# Swapping residues in a nanobody against a GIY-YIG domain protein

The target is a bacterial GIY-YIG domain-containing protein.

Target sequence: MPDKNWSSYLLKCSDGSLYCGVTKNMENRLIKHNEGTASKDTRSRLPVKLAAIKGDFTKREAFHLEYQIKNTPTHKKIATLNDWKPEN

Starting nanobody, numbered sequentially along the chain: QVQLVESGGGLVQVGGSLRLSCVVSGSGFSIDYMGWYRQAPGKRREMVADIKGVGYTKYAGSVKGRFTISRDNAKKTSYLQMNNVKPEDTGVYYCRLLYDKPYWGQGTQVTVSS

The two are predicted to dock like this:
Amino acid sequence: MPDKNWSSYLLKCSDGSLYCGVTKNMENRLIKHNEGTASKDTRSRLPVKLAAIKGDFTKREAFHLEYQIKNTPTHKKIATLNDWKPEN
Amino acid sequence: QVQLVESGGGLVQVGGSLRLSCVVSGSGFSIDYMGWYRQAPGKRREMVADIKGVGYTKYAGSVKGRFTISRDNAKKTSYLQMNNVKPEDTGVYYCRLLYDKPYWGQGTQVTVSS
Repeated sequence: MPDKNWSSYLLKCSDGSLYCGVTKNMENRLIKHNEGTASKDTRSRLPVKLAAIKGDFTKREAFHLEYQIKNTPTHKKIATLNDWKPEN
Repeated sequence: QVQLVESGGGLVQVGGSLRLSCVVSGSGFSIDYMGWYRQAPGKRREMVADIKGVGYTKYAGSVKGRFTISRDNAKKTSYLQMNNVKPEDTGVYYCRLLYDKPYWGQGTQVTVSS
């Protein structure tokens, strides 16, 4: 059975944009983002704040949701995350 | 400016029930990741339950089946329903919000008496 310990999340960046990621530990990941050591994308747009999160999922499910959100217009990303359901 | 205020703690008999509440005051905060933690004297603070979004909950093994976490987004409130309480449930219960960093309430005491 694949572990269900992954989350998909959205961060609100300082420029108003949304960053999408996946993690097994949201607190540690958020700390690393705000320290500037998590992603080149967020490093230039600090500070970041948790806007939405969903889990816990398998790795495949979390990355699938991340992919879908990244292909979604910004104003719909939070609703997409909140409405998403794992594949049956 | 964010404050978490726990309430509903107190004395409860073994096998009884108690409902804790945590209200988040302030504006502009997401409450998508909240949790309940507890600390008994001489022990480290431990996770009891957390809730992500609208439907994903996780519980410590020692409370699974007895405790239920929920959240009311309109009231910015998390609840911990404690059923069939045991002496080992005694401790200070803390509400937690993860937003830009972890935020903690001041705690509410739960004492289980026989």

Every structure and binding outcome here is computed rather than measured.

## Round 1: L98E

Q: The starting nanobody is the first template, meaning the best design so far. Its CDR3 residue Leu98 rests against the target's helical Met26, Glu27 and Leu30. Which word fits the predicted binding of L98E: stronger or weaker?

A: Weaker, by far, so the swap is dropped. No reliable bound structure emerges. Glutamate probably suits neither the nonpolar side chains here nor the like charge of target Glu27.

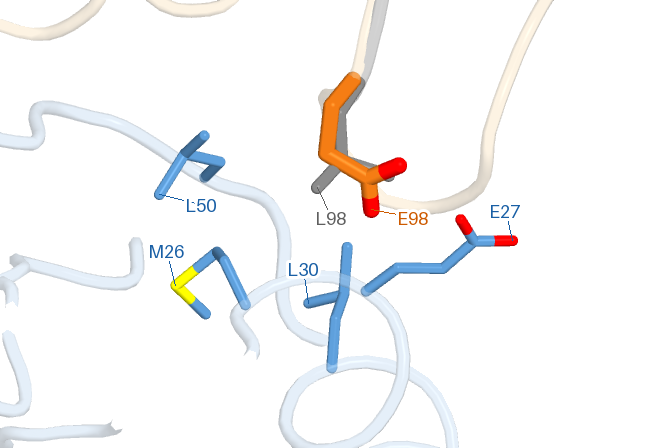
L98E overlaid on the template's pose, with the old side chain gray, the new one orange, and target Met26, Glu27, Leu30 and Leu50 blue. Each close-up shows one of several predicted models, with close polar atoms joined by dashes; the text counts only contacts that most of the models share.

## Round 2: D100Y

Q: Asp100 in CDR3 lies against target Lys49. Does D100Y make a better or a worse predicted binder?

A: Neither; it stays comparable, and the template is unchanged. Tyr100 touches target Val48 and Lys49, and its backbone hydrogen-bonds to Asn34. Neighbouring CDR3 residues gain contacts too, but binder Lys52 loses its bonds to target Ser7 and Asp56, and binder Tyr33 leaves target Met26. The gains and losses may cancel.

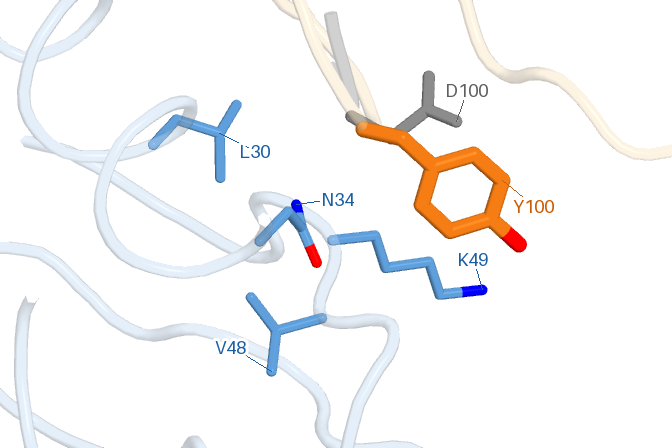
D100Y beside target Leu30, Asn34, Val48 and Lys49.

## Round 3: Y56F and Y99K

Q: Tyr56 in CDR2 covers target Lys54, Gly55 and Phe57. Tyr99 in CDR3 meets target Lys49 and Leu50, bonding to the latter backbone to backbone. Where does Y56F with Y99K stand against the template in predicted binding?

A: Level with it, so neither swap is kept. Phe56 retains the old contacts and adds target Pro86. Lys99 stops packing against target Leu50 but keeps the backbone hydrogen bond, which suggests that this link does not need tyrosine.

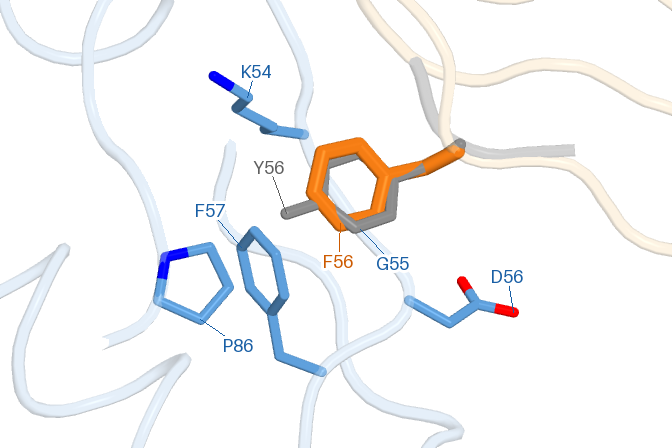
Y56F among target Lys54, Gly55, Asp56, Phe57 and Pro86.

## Round 4: Y56I

Q: Y56I alone removes the binder's ring from target Lys54, Gly55 and Phe57. Does it weaken or strengthen modelled binding?

A: Neither; it is steady, and Tyr56 stays. Ile56 only grazes target Gly55, so the ring's packing seems to contribute little.

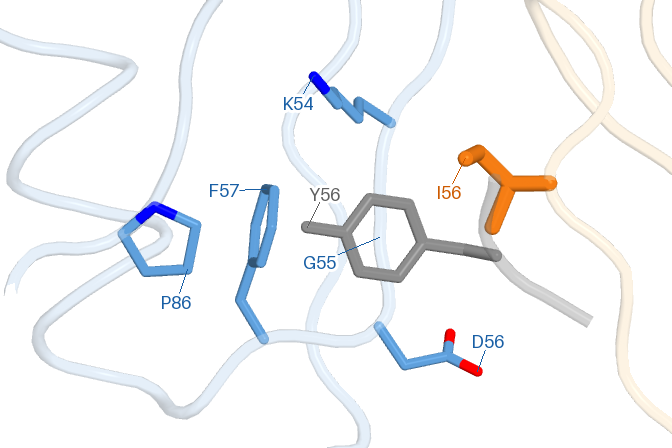
Y56I near target Lys54, Gly55, Asp56, Phe57 and Pro86.

## Round 5: L98R and D100R

Q: Binder Leu98 sits on target Met26, Glu27 and Leu30, and binder Asp100 on target Lys49. Would L98R with D100R tighten or loosen the predicted grip?

A: Loosen it greatly, and both are discarded. The prediction settles on no trustworthy complex. Arg98 may fit the leucine's nonpolar site poorly, and Arg100 may repel target Lys49, but their effects cannot be separated.

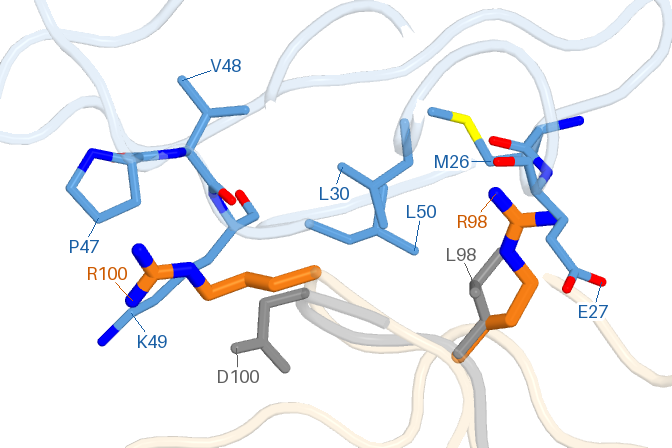
L98R and D100R overlaid on the template's pose, near target Met26, Glu27, Leu30 and Lys49.

## Round 6: Y33W and Y99W

Q: Tyr33 in CDR1 contacts target Met26 and Ile53, while binder Tyr99 lies along target Lys49 and Leu50. With Y33W and Y99W, is predicted binding stronger or weaker?

A: Weaker, so the tyrosines remain. Trp33 adds contact with target Leu50, while Trp99 gives up packing there but preserves the backbone bond. The larger rings may compete for room, although the contacts do not clearly explain the decline.

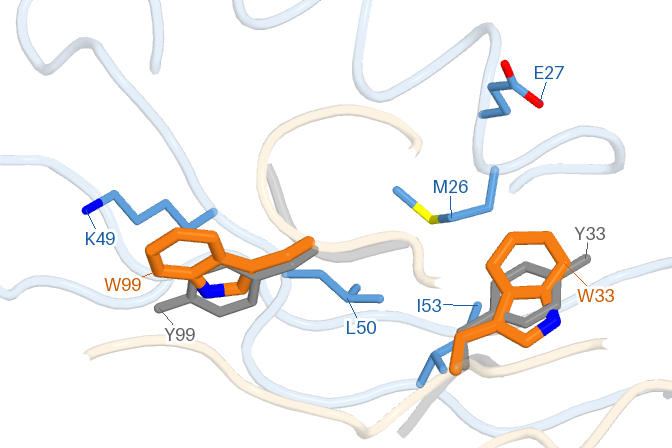
Y33W and Y99W with target Met26, Glu27, Lys49, Leu50 and Ile53.

## Round 7: Y56K and Y99W

Q: Binder Tyr56 touches target Lys54, Gly55 and Phe57, and binder Tyr99 touches target Lys49 and Leu50. Is Y56K with Y99W expected to give a better or a worse binder?

A: A far worse binder, with no dependable docking, and the template stands. Trp99 still allowed a complex in round 6, so suspicion falls on the new positive charge near target Lys54, though neither swap is tested alone.

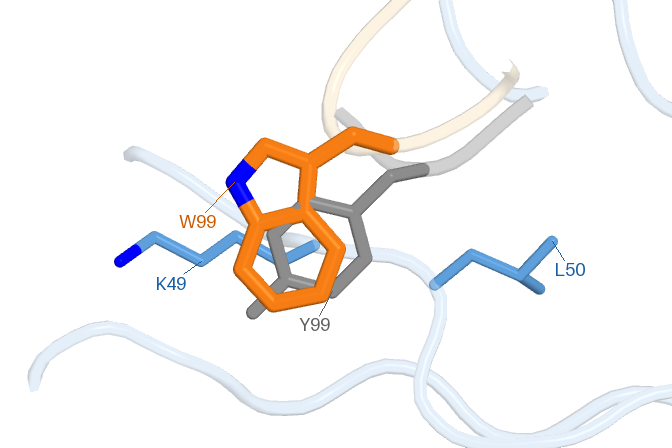
Y99W beside target Lys49 and Leu50.

## Round 8: K52S and R96H

Q: Lys52 in CDR2 hydrogen-bonds to target Ser7, leans on Ile53 and forms a salt bridge with Asp56. Arg96 in CDR3 pairs with target Glu27. Where does K52S with R96H place in computed binding?

A: Far behind the template, which is retained. The variant cannot be placed confidently on the target. Serine is short and neutral, and histidine is mostly uncharged, so losing the salt bridges is a plausible cause.

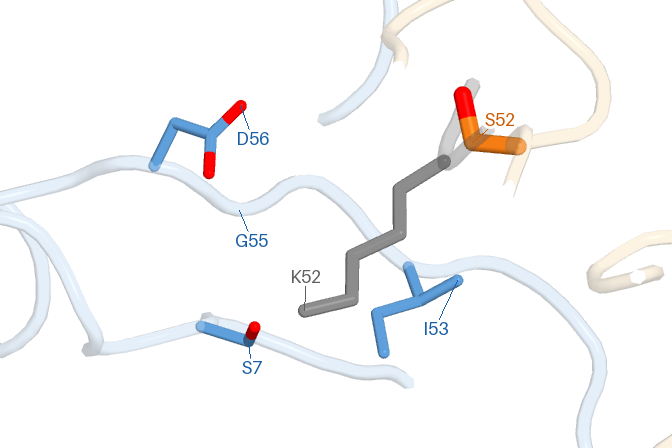
K52S with target Ser7, Ile53, Gly55 and Asp56.

## Round 9: Y33Q and Y56V

Q: Binder Tyr33 spans target Met26 and Ile53, and binder Tyr56 lies over target Lys54, Gly55 and Phe57. Does Y33Q with Y56V weaken or strengthen predicted binding?

A: It weakens it sharply, leaving no convincing complex, and is set aside. Isoleucine, which resembles valine, was tolerated at binder position 56. Polar glutamine on a hydrophobic patch is therefore the likelier problem, though this pair cannot prove it.

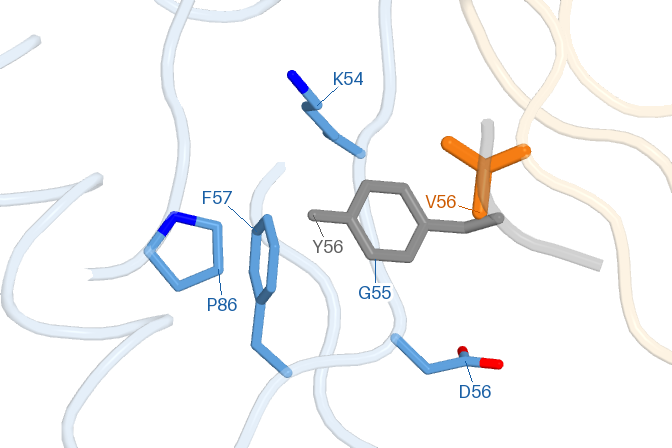
Y56V near target Lys54, Gly55, Asp56, Phe57 and Pro86.

## Round 10: D32L

Q: Asp32 in CDR1 touches Ala52 on a target strand. Would D32L tighten or loosen the modelled grip?

A: Tighten it greatly, and this variant becomes the template. Leu32 settles against target Leu50 and Ala51. Burying a carboxylate means stripping away its water, which is costly without a polar partner. Leucine probably avoids that cost while matching the shape of this nonpolar stretch.

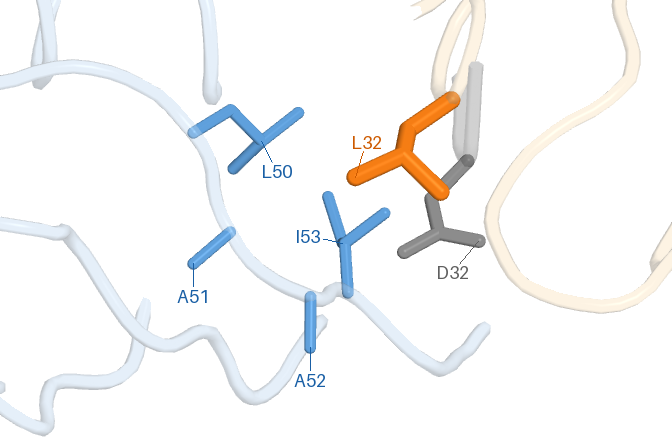
D32L beside target Leu50, Ala51, Ala52 and Ile53.

## Round 11: L32Y and P102D

Q: In the new template, Leu32 meets target Leu50 and Ala51, and Pro102 in CDR3 rests on the target's helical Glu27 and Ile31. Which describes predicted binding after L32Y and P102D: stronger or weaker?

A: Much weaker, and neither swap survives. No credible bound arrangement is found. Tyrosine may be too bulky for the leucine's site, and aspartate may repel target Glu27; either or both could be responsible.

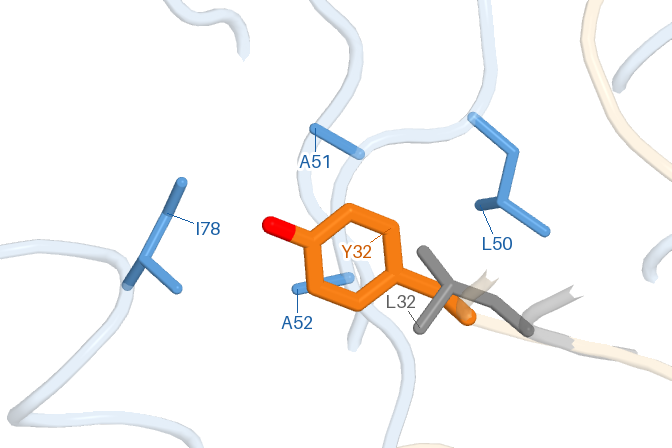
L32Y with target Leu50, Ala51, Ala52 and Ile78.

## Round 12: L32Y and D100E

Q: Binder Leu32 lies on target Leu50 and Ala51. Binder Asp100 touches target Lys49 and now hydrogen-bonds through its backbone to Asn34. Does L32Y with D100E yield a better or a worse predicted binder?

A: A much worse one, so the template holds. Glu100 reproduces the aspartate's contacts, whereas Tyr32 moves to target Ala51 and Ala52, and binder Tyr33 picks up target Leu50. That shift points tentatively to position 32.

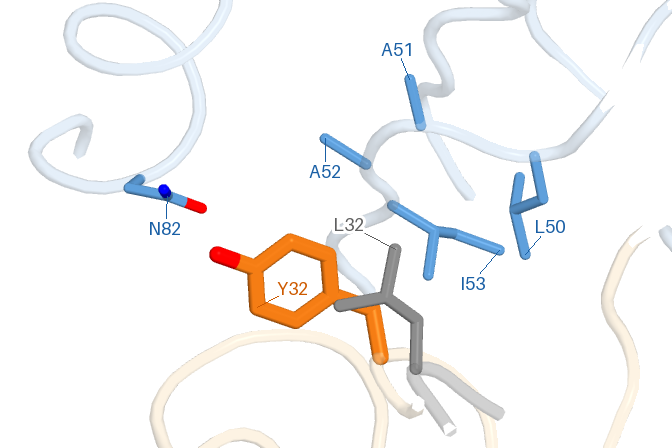
L32Y among target Leu50, Ala51, Ala52, Ile53 and Asn82.

## Round 13: L32Y

Q: L32Y alone replaces the binder leucine that contacts target Leu50 and Ala51. Where does it stand relative to the template in predicted binding?

A: Far behind, and Leu32 stays. Tyr32 again sits on target Ala51 and Ala52, away from Leu50. This swap is enough for a large loss, so rounds 11 and 12 say little about its companions. The site seems to prefer a branched aliphatic side chain to a long, flat ring with a polar tip.

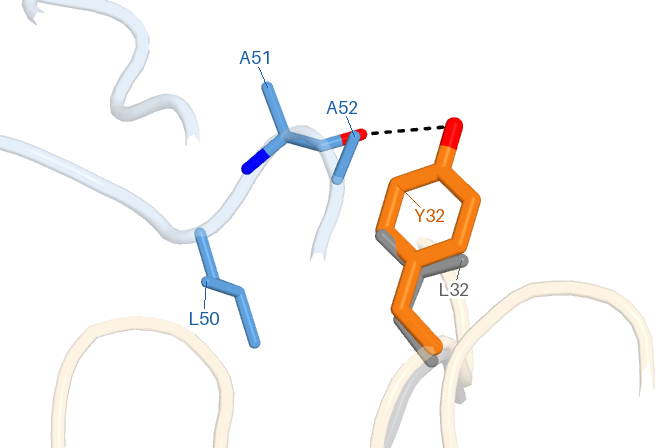
L32Y beside target Leu50, Ala51 and Ala52.

## Round 14: F29R and L32Y

Q: Phe29 in CDR1 has no lasting contact with the target, while binder Leu32 touches target Leu50 and Ala51. Does F29R with L32Y weaken or strengthen computed binding?

A: It weakens it heavily, and both are dropped. Arg29 finds no consistent partner either. Tyr32 lies against target Ala51 and hydrogen-bonds to its backbone, binder Tyr33 gains target Leu50, and binder Tyr56 loses target Gly55. The new hydrogen bond apparently cannot make up for the leucine's fit.

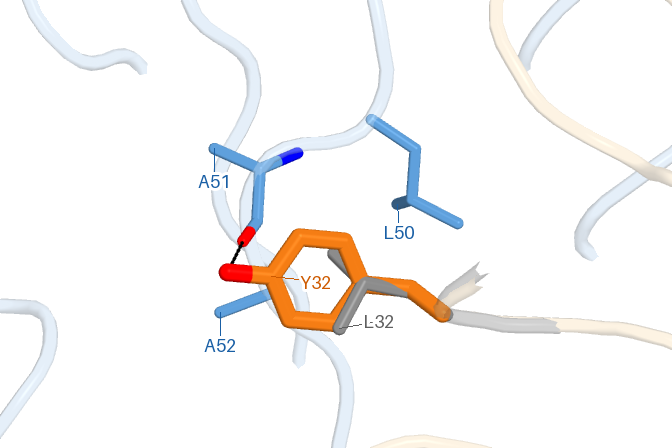
L32Y with target Leu50, Ala51 and Ala52.

## Round 15: D100M

Q: Binder Asp100 contacts target Lys49, and its backbone bonds to target Asn34. Would D100M tighten or loosen the predicted grip?

A: Neither, likely, so the template is unchanged. Met100 keeps those interactions and reaches target Pro47, while binder Tyr33 gains target Leu50. The negative charge appears dispensable, but the extra contact brings no clear benefit.

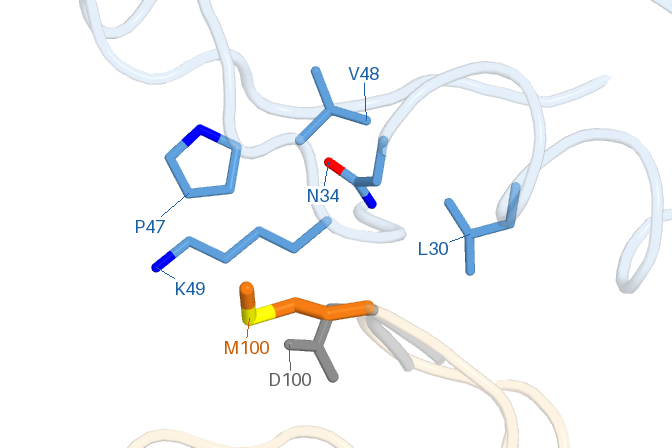
D100M near target Leu30, Asn34, Pro47, Val48 and Lys49.

## Round 16: Y99I and D100Y

Q: Binder Tyr99 touches and hydrogen-bonds to target Lys49, and pairs its backbone with that of Leu50. Binder Asp100 meets target Lys49 and Asn34. Is predicted binding stronger or weaker with Y99I and D100Y?

A: Stronger, and both swaps join Leu32 in the template. Ile99 keeps only the backbone bond to target Leu50. Tyr100 maintains the bond to target Asn34 and spreads across Pro47, Val48 and Lys49, while the backbone of binder Gly28 gains a hydrogen bond to target Lys49.

A smaller residue at 99 may let the neighbouring ring settle on the target loop. D100Y alone was neutral on the earlier template, and Y99I has no separate test, so the gain belongs to the pair.

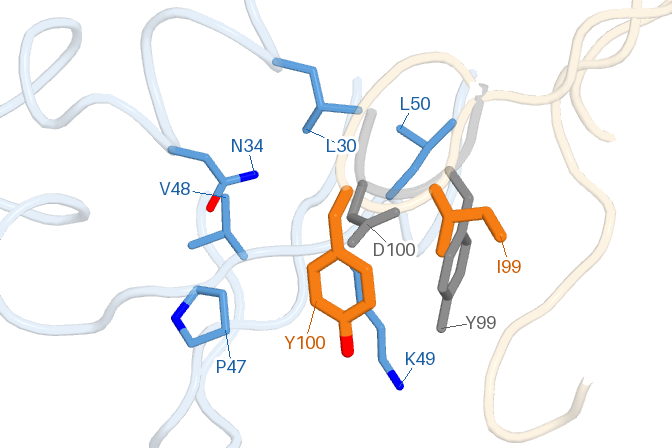
Y99I and D100Y with target Leu30, Asn34, Pro47, Val48, Lys49 and Leu50.

## Round 17: L32Y and Y100S

Q: Binder Leu32 rests on target Leu50 and Ala51, and binder Tyr100 covers target Pro47 through Lys49 while bonding to Asn34. Is L32Y with Y100S predicted to make a better or a worse binder?

A: A far worse binder, lacking a reliable pose, so the template remains. L32Y was already damaging alone. Serine would also be too small to cover the target loop, but its share of the loss is unknown.

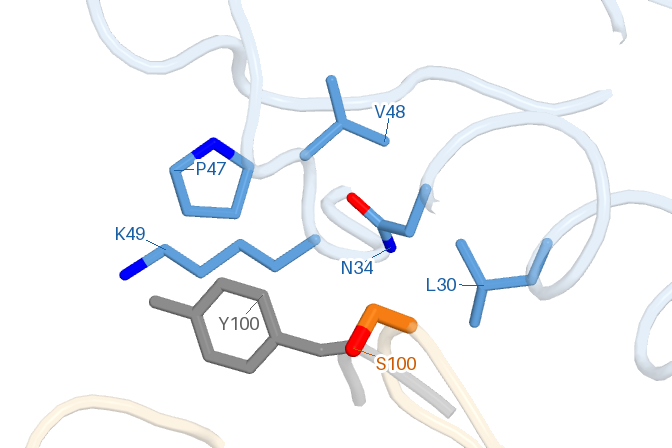
Y100S overlaid on the template's pose, near target Asn34, Pro47, Val48 and Lys49.

## Round 18: Y33F and K52T

Q: Binder Tyr33 touches target Met26 and Ile53. Binder Lys52 bonds to target Ser7, lies along Ile53 and Gly55, and pairs with Asp56. Where does Y33F with K52T fall in modelled binding?

A: Far behind the template, and neither swap is adopted. How it would dock is unresolved. Phenylalanine preserves the ring, whereas threonine lacks lysine's reach and charge, so K52T is the more plausible cause. A role for the missing hydroxyl at 33 cannot be excluded.

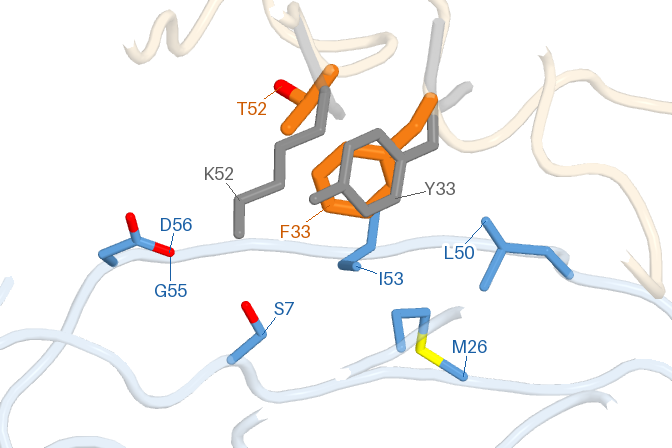
Y33F and K52T overlaid on the template's pose, with target Ser7, Met26, Ile53, Gly55 and Asp56.

## Round 19: K101I

Q: Lys101 in CDR3 only brushes target Leu30. Does K101I weaken or strengthen predicted binding?

A: It weakens it greatly, so Lys101 stays. Ile101 makes the same glancing contact, which leaves the loss unexplained. An effect on the shape of CDR3 is one possibility.

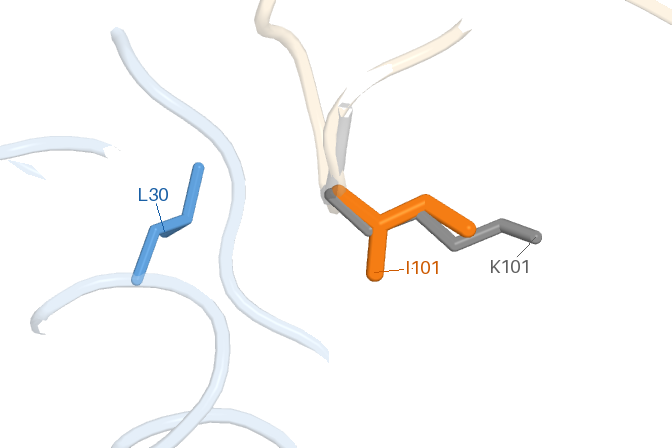
K101I beside target Leu30.

## The design with D32L, Y99I and D100Y

The best design overall is the round 16 template, which is predicted to bind far better than the starting nanobody and has a confidently modelled interface.

Final sequence: QVQLVESGGGLVQVGGSLRLSCVVSGSGFSILYMGWYRQAPGKRREMVADIKGVGYTKYAGSVKGRFTISRDNAKKTSYLQMNNVKPEDTGVYYCRLLIYKPYWGQGTQVTVSS

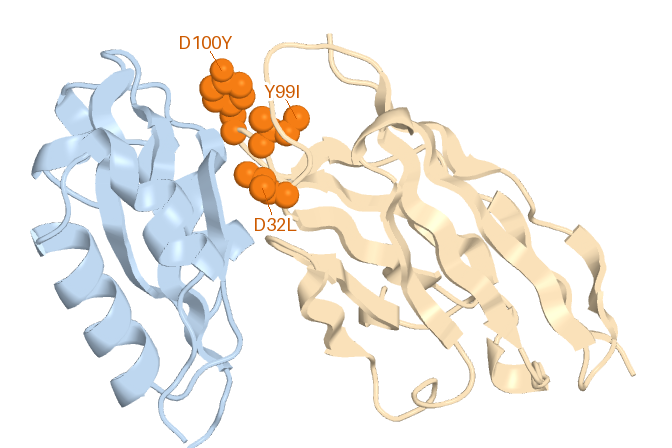
The final complex, with the target pale blue, the binder pale orange, and the side chains from D32L, Y99I and D100Y as orange spheres.

## What this target wants from a binder

The predictions favor nonpolar cover for the target's strand and nearby helix. The clearest preference is leucine at binder position 32, against target Leu50 and Ala51, where aspartate and tyrosine both fare far worse. Binder Tyr33 spans target Met26 and Ile53, while binder Leu98 and Pro102 rest on the helix.

In CDR3, they favor Ile99 together with Tyr100. Position 99 keeps its backbone bond to target Leu50 with several different side chains, and the ring at 100 covers target Pro47 through Lys49.

They also favor keeping positive partners for the target's acids: binder Lys52 and Lys58 for target Asp56, and binder Arg96 for target Glu27. This evidence is less direct, since 52 and 96 change only in paired swaps and 58 is never varied. Binder position 56 accepts tyrosine, phenylalanine or isoleucine.

The predictions argue against glutamate at 98 and, from paired swaps only, against arginine at 98, lysine at 56, glutamine at 33, or tryptophan at both 33 and 99. They also favor leaving Lys101 in place, however little of the target it touches.